# Interface edits in a minibinder against ribonuclease P protein

The target was the ribonuclease P protein component from Borrelia turicatae.

Target sequence: MKKRNISIKSKVEIQELFKKGRFIRIEGINIFYEFTSLSISRMIVTFPKVFKGAVKRNRVRRIFKECFRKQLALLKNRYVDFIFVVYPQRVDVNYCEVDTMLKNIIVHVMKRKV

Starting minibinder sequence: EEEIFNGNYSPNLLKEVLRIGKELGVDVEKYGLEKKRKRIEDDIDYMYDLVMFLRYLRSEEFKNKSKEEKKKIVEKFLKLLREALKEDEEEQ

Folding the sequences together gives this model.
């Protein structure tokens, strides 16, 4: 059984989410999100470039994706697109930290009205 | 703690930053950014930087600064953006 694709791939959709999405800052990361009519929740991780630091971006992306897949059960019946913005001072996060962060973020978001 | 963000930004995020800079008296053309606009706008990480800077430019904190302070802030952002672009080019 193939894993479902949880990545937001369209630049147009990403740009619209930055421009029109809901914004929160939780656990030291910035999040843009919005409820969708899709049949799956999706995410993407971004890193600021203008205030650049040494960054191992692929490791952080992989950890966020793995944790997000694990948390999909919390997103059933209400589908959400997320952009997670990770600053250089947070690039050393480990799996346990991200798992806790995502649980908290998703619980917060799922309490919001559509 | 949570903001409902409903920004009605121009489709050309960089153009809006440069327009504001010009209004403040910044010599925006010296940074050579307009010729790289597509590269900047096609990159999600630069897109984020532009959106957040535009939010700051619209904030009460920024509006309350003197024109000279505003000008320096915009000049610093444009300089940092140019530096980030040069670094990306050197990695190729």
């Amino acid at each position: 059984m193939k894993k479902r694709n949880i990545s937001i791939k369209s630049k147009v959709e990403i740009q619209e989410l930055f421009k029109k999405g809901r914004f929160i800052r939780i656990e030291g990361i910035n999040i843009f999100y919005e409820f969708t009519s899709l049949s799956i929740s999706r995410m993407i991780v971004t890193f600021p470039k203008v205030f650049k630091g040494a960054v191992k971006r692929n490791r952080v992306r992989r950890i966020f994706k793995e944790c997000f897949r694990k948390q999909l059960a919390l997103l059933k019946n209400r589908y959400v697109d997320f952009i997670f913005v990770v600053y250089p001072q947070r690039v050393d996060v480990n799996y346990c930290e991200v798992d806790t962060m995502l649980k908290n973020i998703i619980v917060h978001v799922m309490k919001r009205k559509v | 703690e949570e903001e409902i963000f409903n920004g009605n930004y121009s489709p050309n995020l960089l153009k809006e930053v440069l327009r504001i800079g010009k209004e403040l008296g910044v010599d925006v053309e010296k940074y050579g950014l307009e010729k790289k606009r597509k590269r900047i706008e096609d990159d999600i990480d630069y897109m984020y930087d532009l959106v957040m800077f535009l939010r700051y430019l619209r904030s009460e904190e920024f509006k309350n600064k003197s024109k000279e302070e505003k000008k320096k802030i915009v000049e610093k952002f444009l300089k940092l953006l140019r530096e980030a672009l040069k670094e990306d080019e050197e990695e190729q």

All structures, and all judgments of whether an edit strengthened, weakened or maintained binding, were computed rather than measured.

## I44F/D49I

The I44F/D49I design was predicted to bind worse than the starting sequence, which remained the incumbent. Both edits lay in binder helix 3, where one added an aromatic ring and the other removed a negative charge. Neither design could be placed reliably on the target, so contacts could not explain the difference.

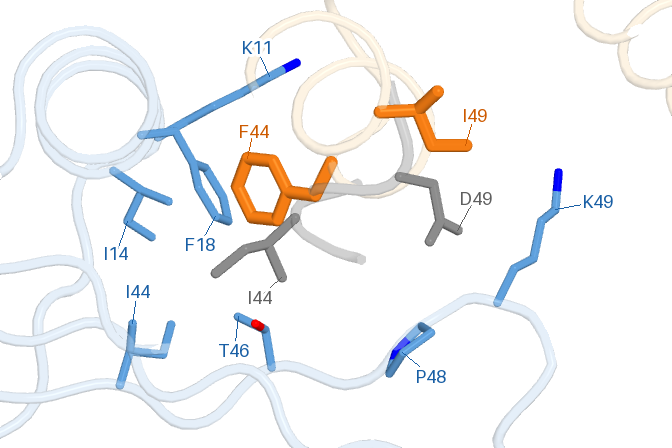
I44F/D49I, with old side chains in gray, new ones in orange and target residues, including Ile14, Phe18 and Lys49, in blue. The close-ups each come from a single predicted structure, whose polar contacts are dashed; the discussion ignores those that don't recur across predictions.

## I44N

I44N was predicted to be neutral and was not kept. A polar amide in place of the hydrophobic side chain at binder position 44 left the binding mode unresolved.

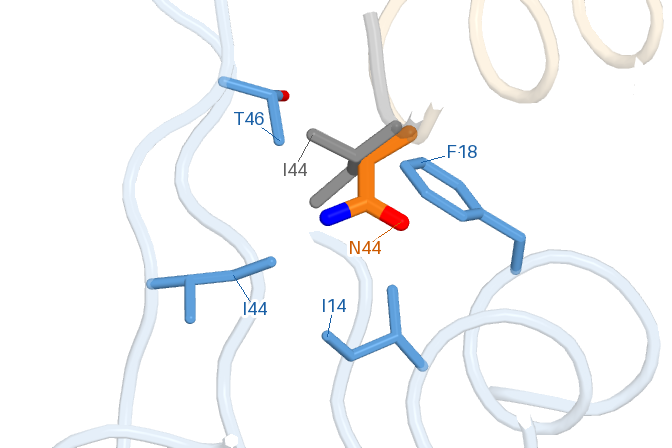
I44N with target Ile14, Phe18, Ile44 and Thr46.

## P11E

P11E was expected neither to help nor to hurt, and the incumbent stood. Glutamate gave this binder loop a negative charge and more backbone freedom, but no dependable arrangement with the target emerged.

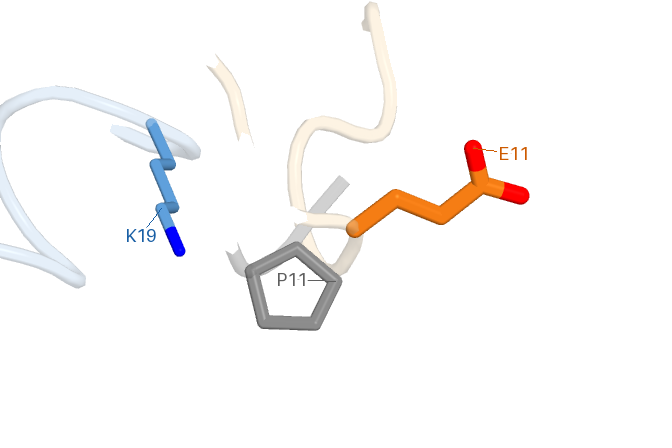
P11E with target Lys19.

## F5W/P11Y

Predicted binding was essentially unchanged by F5W/P11Y, which was set aside. Larger aromatic side chains at these binder loop positions offered more surface for burial, yet the placement stayed uncertain.

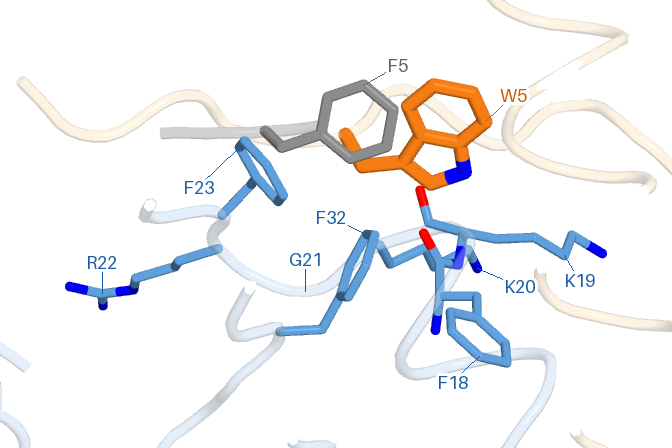
F5W with target Phe18 through Phe23, and Phe32.

## Y48F/D49E

Y48F/D49E was predicted to be deleterious and was dropped. It removed a hydroxyl and lengthened an acidic side chain in binder helix 3. Without a reliable complex before or after, the loss could not be traced to either edit.

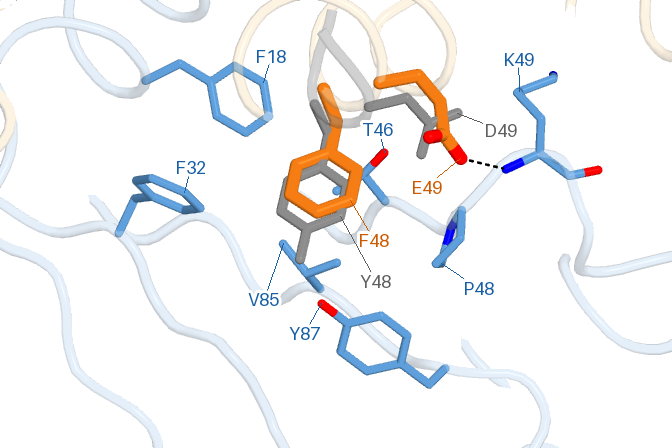
Y48F/D49E with target residues including Phe18, Phe32, Lys49 and Tyr87.

## Y9F/K36Y

The Y9F/K36Y design was predicted to bind about as well as the starting sequence, which it did not displace. One binder loop position lost a hydroxyl and another exchanged a positive charge for a ring, without settling how the proteins met.

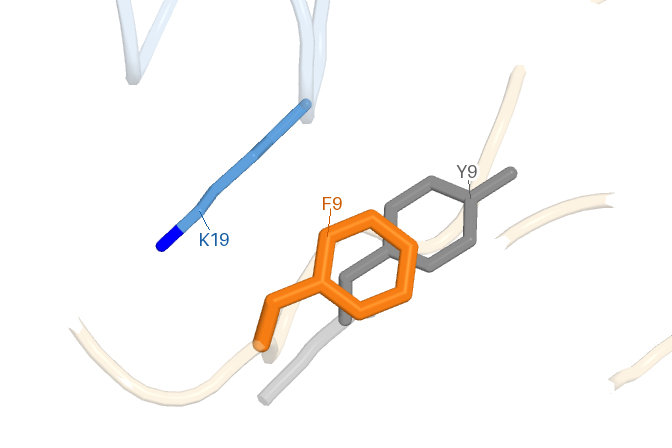
Y9F with target Lys19.

## I44P/L80I

With I44P/L80I, the binder was predicted to bind more tightly, and this design became the incumbent. The complex was now well defined: binder Pro44 in helix 3 rested against target Ile14, and binder Ile80 in helix 5 against target Val50. Proline is often tolerated at the start of a helix, and its compact ring may have fixed the local backbone while covering a hydrophobic patch. The contributions of the two edits were not separated.

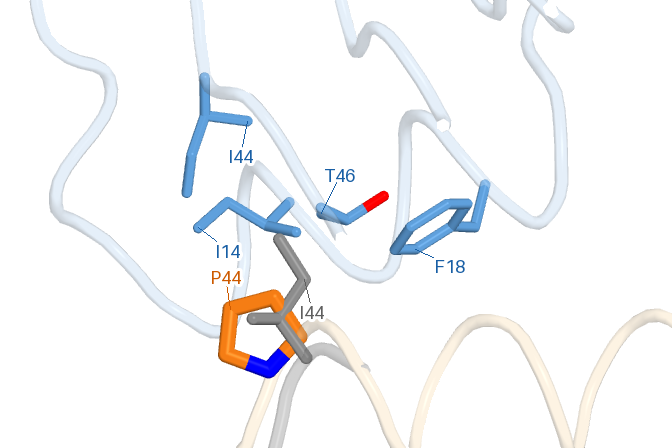
I44P with target Ile14, Phe18, Ile44 and Thr46.

## P44I/D88E

P44I/D88E was expected to hurt and was not adopted. In the incumbent, binder Pro44 met target Ile14, and Asp88 in binder helix 5 formed a salt bridge with target Lys49. After the edits, the binding mode was again uncertain despite the retained Ile80. This fitted a role for the proline, although the longer acid could also have contributed.

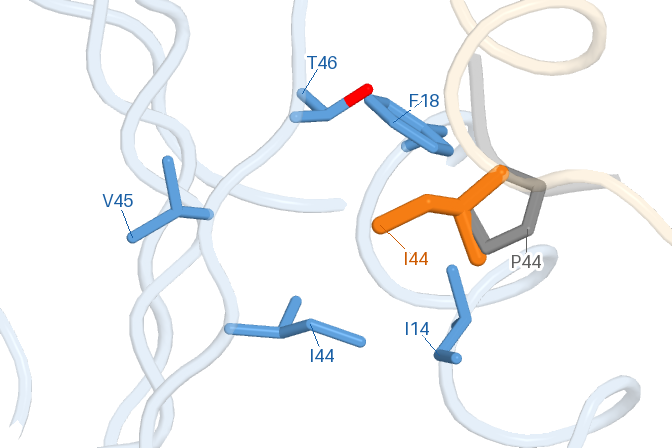
P44I with target Ile14, Phe18, Ile44, Val45 and Thr46.

## Y48L/R55V

The Y48L/R55V design was predicted to bind far more weakly and was discarded. Binder Tyr48 had nestled among target Phe18, Phe32, Pro48, Val85 and Tyr87, hydrogen bonding to target Asn30 and Tyr87. Binder Arg55, also in helix 3, had only grazed target Phe23. The edited binder had no reliable placement. Losing tyrosine was the likelier cause, since leucine supplies neither a flat ring nor a hydroxyl.

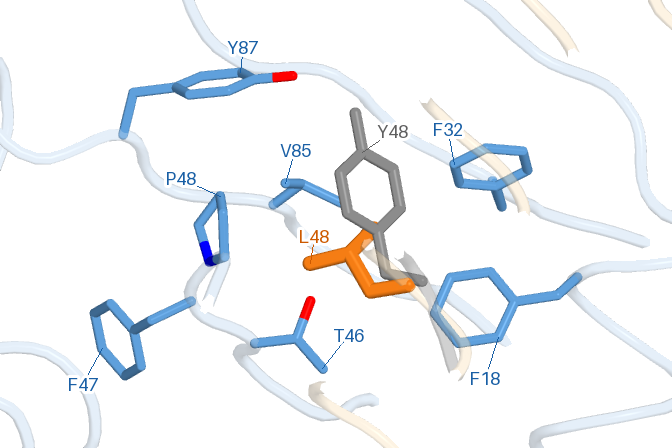
Y48L with target residues including Phe18, Phe32, Pro48, Val85 and Tyr87.

## A84Y

A84Y was predicted to be strongly beneficial and was carried forward. Ala84 in binder helix 5 had scarcely reached target Lys49, whereas Tyr84 lay against it. An aromatic ring can cover the long aliphatic stem of lysine, which plausibly explained much of the gain. Elsewhere, binder Arg55 settled against target Phe23.

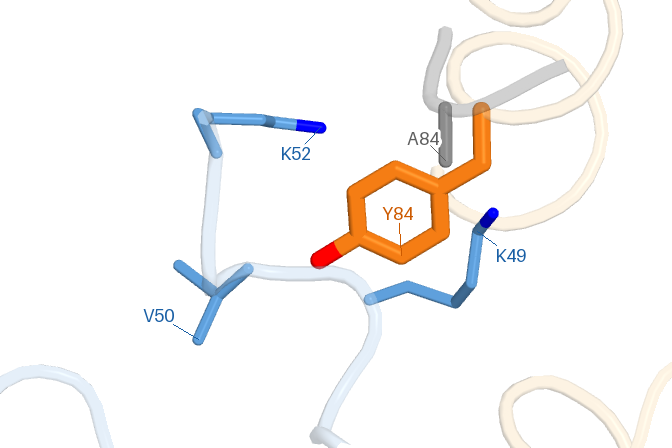
A84Y with target Lys49, Val50 and Lys52.

## Y9I/D42L

Y9I/D42L was expected to hurt, and the incumbent was retained. Binder Ile9, in a loop, still met target Lys19, and Leu42 in binder helix 2 still met target Lys11. However, binder Ile4 and Phe5 lost contact with target Arg22 and Lys19, respectively, and binder Ser10 lost its backbone hydrogen bond to that lysine. A shifted loop, or the removal of an acid beside target Lys11, may have been responsible.

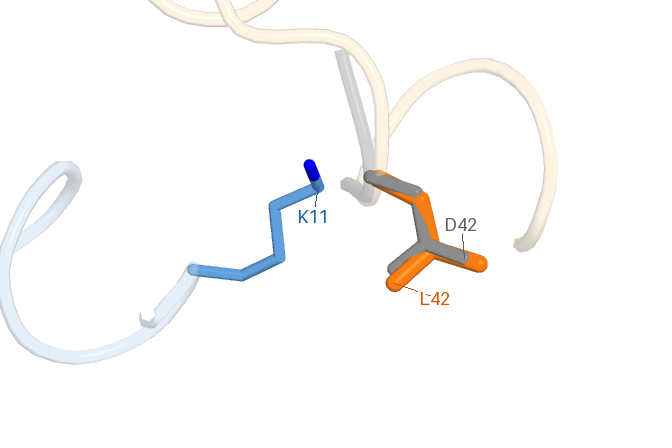
D42L with target Lys11.

## Y48F

On its own, Y48F was predicted to be strongly deleterious, and it was rejected. The edit removed only the hydroxyl through which binder Tyr48 bonded to target Asn30 and Tyr87, yet the complex could no longer be modelled with confidence. Those directional bonds probably held the ring, and with it helix 3, in register on an otherwise largely hydrophobic site.

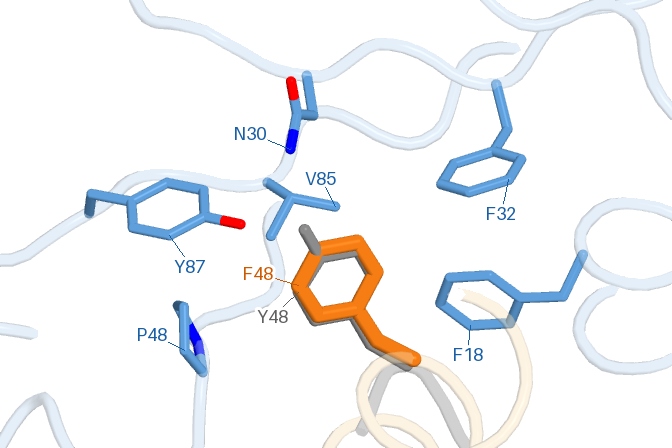
Y48F with target Phe18, Asn30, Phe32, Pro48, Val85 and Tyr87.

## D45N

D45N was predicted to be neutral, so Asp45 stayed in binder helix 3. Asparagine preserved the contact with target Phe47 and the hydrogen bond to its backbone, while losing contact with target Lys49. Hydrogen bonding therefore appeared to matter more here than charge.

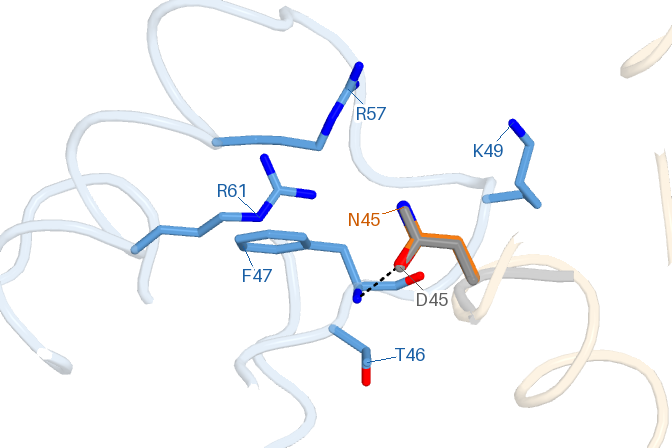
D45N with target Thr46, Phe47, Lys49, Arg57 and Arg61.

## D49E/E87N

The D49E/E87N design was predicted to bind better and became the incumbent. Like the aspartate before it, binder Glu49 lay against target Lys49 and hydrogen bonded to its backbone. In binder helix 5, the salt bridge from Glu87 to target Lys52 gave way to a glancing contact from Asn87. These contacts did not explain the gain, and neither edit could be credited alone.

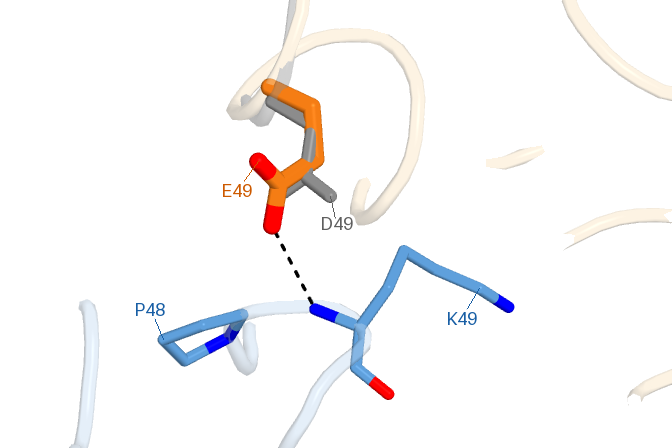
D49E with target Pro48 and Lys49.

## Y9F/D88E

With Y9F/D88E, the binder was predicted to bind more weakly, and neither edit was kept. Binder Phe9 maintained contact with target Lys19, and binder Glu88 maintained the salt bridge to target Lys49. The backbone of binder Pro11, however, lost its hydrogen bond to target Lys19, so a small loop rearrangement was one possible cause.

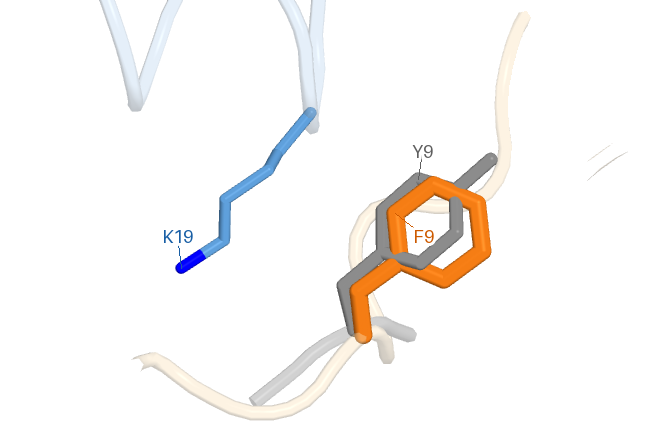
Y9F with target Lys19.

## N12R/D45S

N12R/D45S was expected to make little difference and was not carried forward. Binder loop residue Asn12 had brushed target Gln15, whereas Arg12 found no lasting partner. Binder Ser45 kept the hydrogen bond to the target Phe47 backbone, added bonds to target Thr46, and leaned on target Lys49 instead of Phe47.

Nearby, binder Glu41 gained a backbone hydrogen bond to target Gln15, Asp42 a salt bridge to target Lys11, and Pro44 a contact with target Thr46. Binder Leu13 lost contact with target Gln15, and Met47 with target Lys11 and Ile14. The gains and losses apparently cancelled.

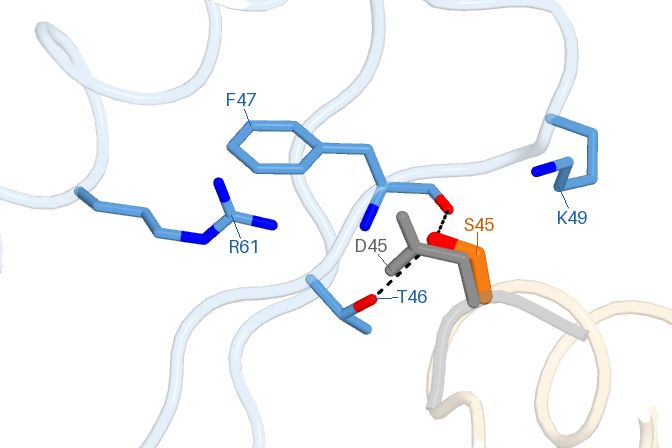
D45S with target Thr46, Phe47, Lys49 and Arg61.

## G7A/Y48F

The G7A/Y48F design was predicted to bind far worse, leaving the incumbent in place. Binder Phe48 still occupied the hydrophobic site but had no hydrogen bonds to target Asn30 or Tyr87 and no longer lay against the latter. In the binder loop, Ala7 touched target Lys19 without the backbone-to-backbone bond made by Gly7. Binder Met47 lost contact with target Lys11, and a new salt bridge from binder Glu91 to target Arg57 did not compensate. Given the result for Y48F alone, the missing hydroxyl may have sufficed.

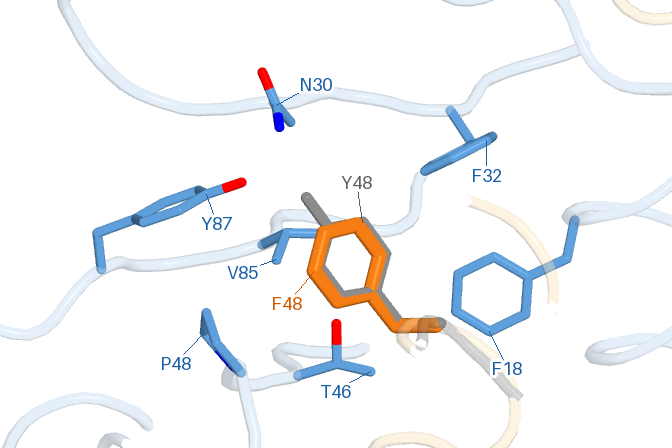
Y48F with target residues including Phe18, Asn30, Phe32 and Tyr87.

## L13T/V51A

L13T/V51A was expected to hurt greatly and was discarded. Leu13 in binder helix 1 had spanned target Gln15 and Lys19, but threonine reached only the lysine. Val51 in binder helix 3 had covered target Phe18 and Phe32, but alanine merely skimmed Phe32.

Binder Pro11 also lost its backbone bond to target Lys19, and Met47 its contact with target Lys11. Binder Glu3 gained packing against target Phe23, and Glu41 a backbone bond to target Gln15. Reduced hydrophobic burial at one or both edited positions probably outweighed these additions.

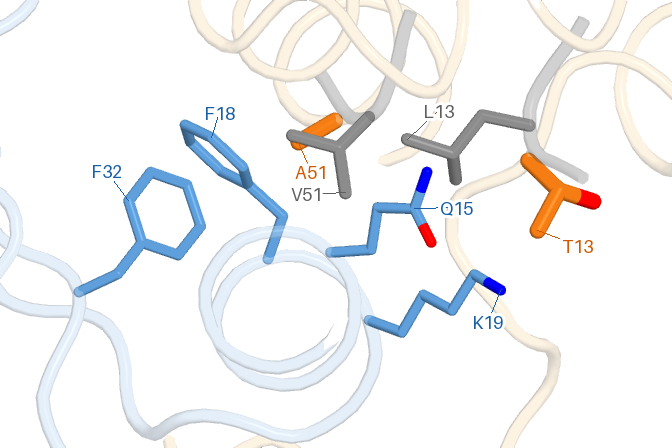
L13T/V51A with target Gln15, Phe18, Lys19 and Phe32.

## I44P/D49E/L80I/A84Y/E87N

The best design combined I44P/D49E/L80I/A84Y/E87N. It was predicted to bind far more tightly than the starting sequence, with a confidently modelled interface.

Final sequence: EEEIFNGNYSPNLLKEVLRIGKELGVDVEKYGLEKKRKRIEDDPDYMYELVMFLRYLRSEEFKNKSKEEKKKIVEKFLKILREYLKNDEEEQ

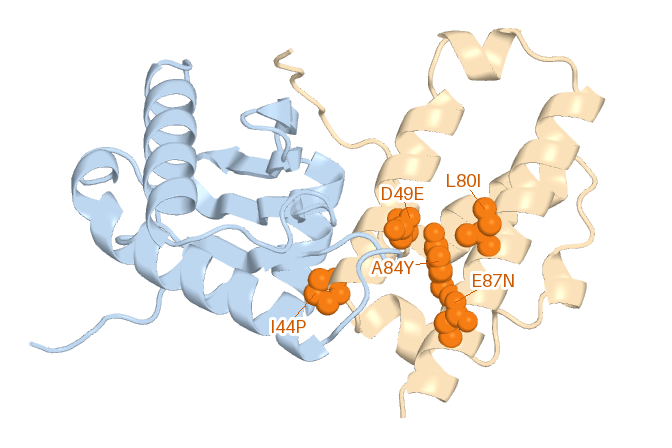
The final complex, with the target in pale blue, the binder in pale orange and side chains differing from the start as orange spheres.

The predictions favored an interface centered on binder helix 3. Its clearest requirement was tyrosine at position 48, with the ring against target Phe18 and Phe32 and the hydroxyl bonded to target Asn30 and Tyr87. Nonpolar binder Pro44, Met47 and Val51 covered the adjoining surface around target Ile14, Phe18 and Phe32, although their individual roles were inferred. Binder position 45 accepted small polar side chains that bonded to the target Phe47 backbone.

Around target Lys49, the predictions strongly favored tyrosine over alanine at binder position 84, accompanied in the best design by the acids Glu49 and Asp88. Around target Lys19, they favored designs that preserved binder Leu13 and the backbone hydrogen bonds of binder Gly7, Ser10 and Pro11. They argued against removing the binder's Tyr48 hydroxyl and, on the evidence of paired edits, against shrinking Leu13 and Val51, reverting Pro44 or disturbing the loop around Tyr9.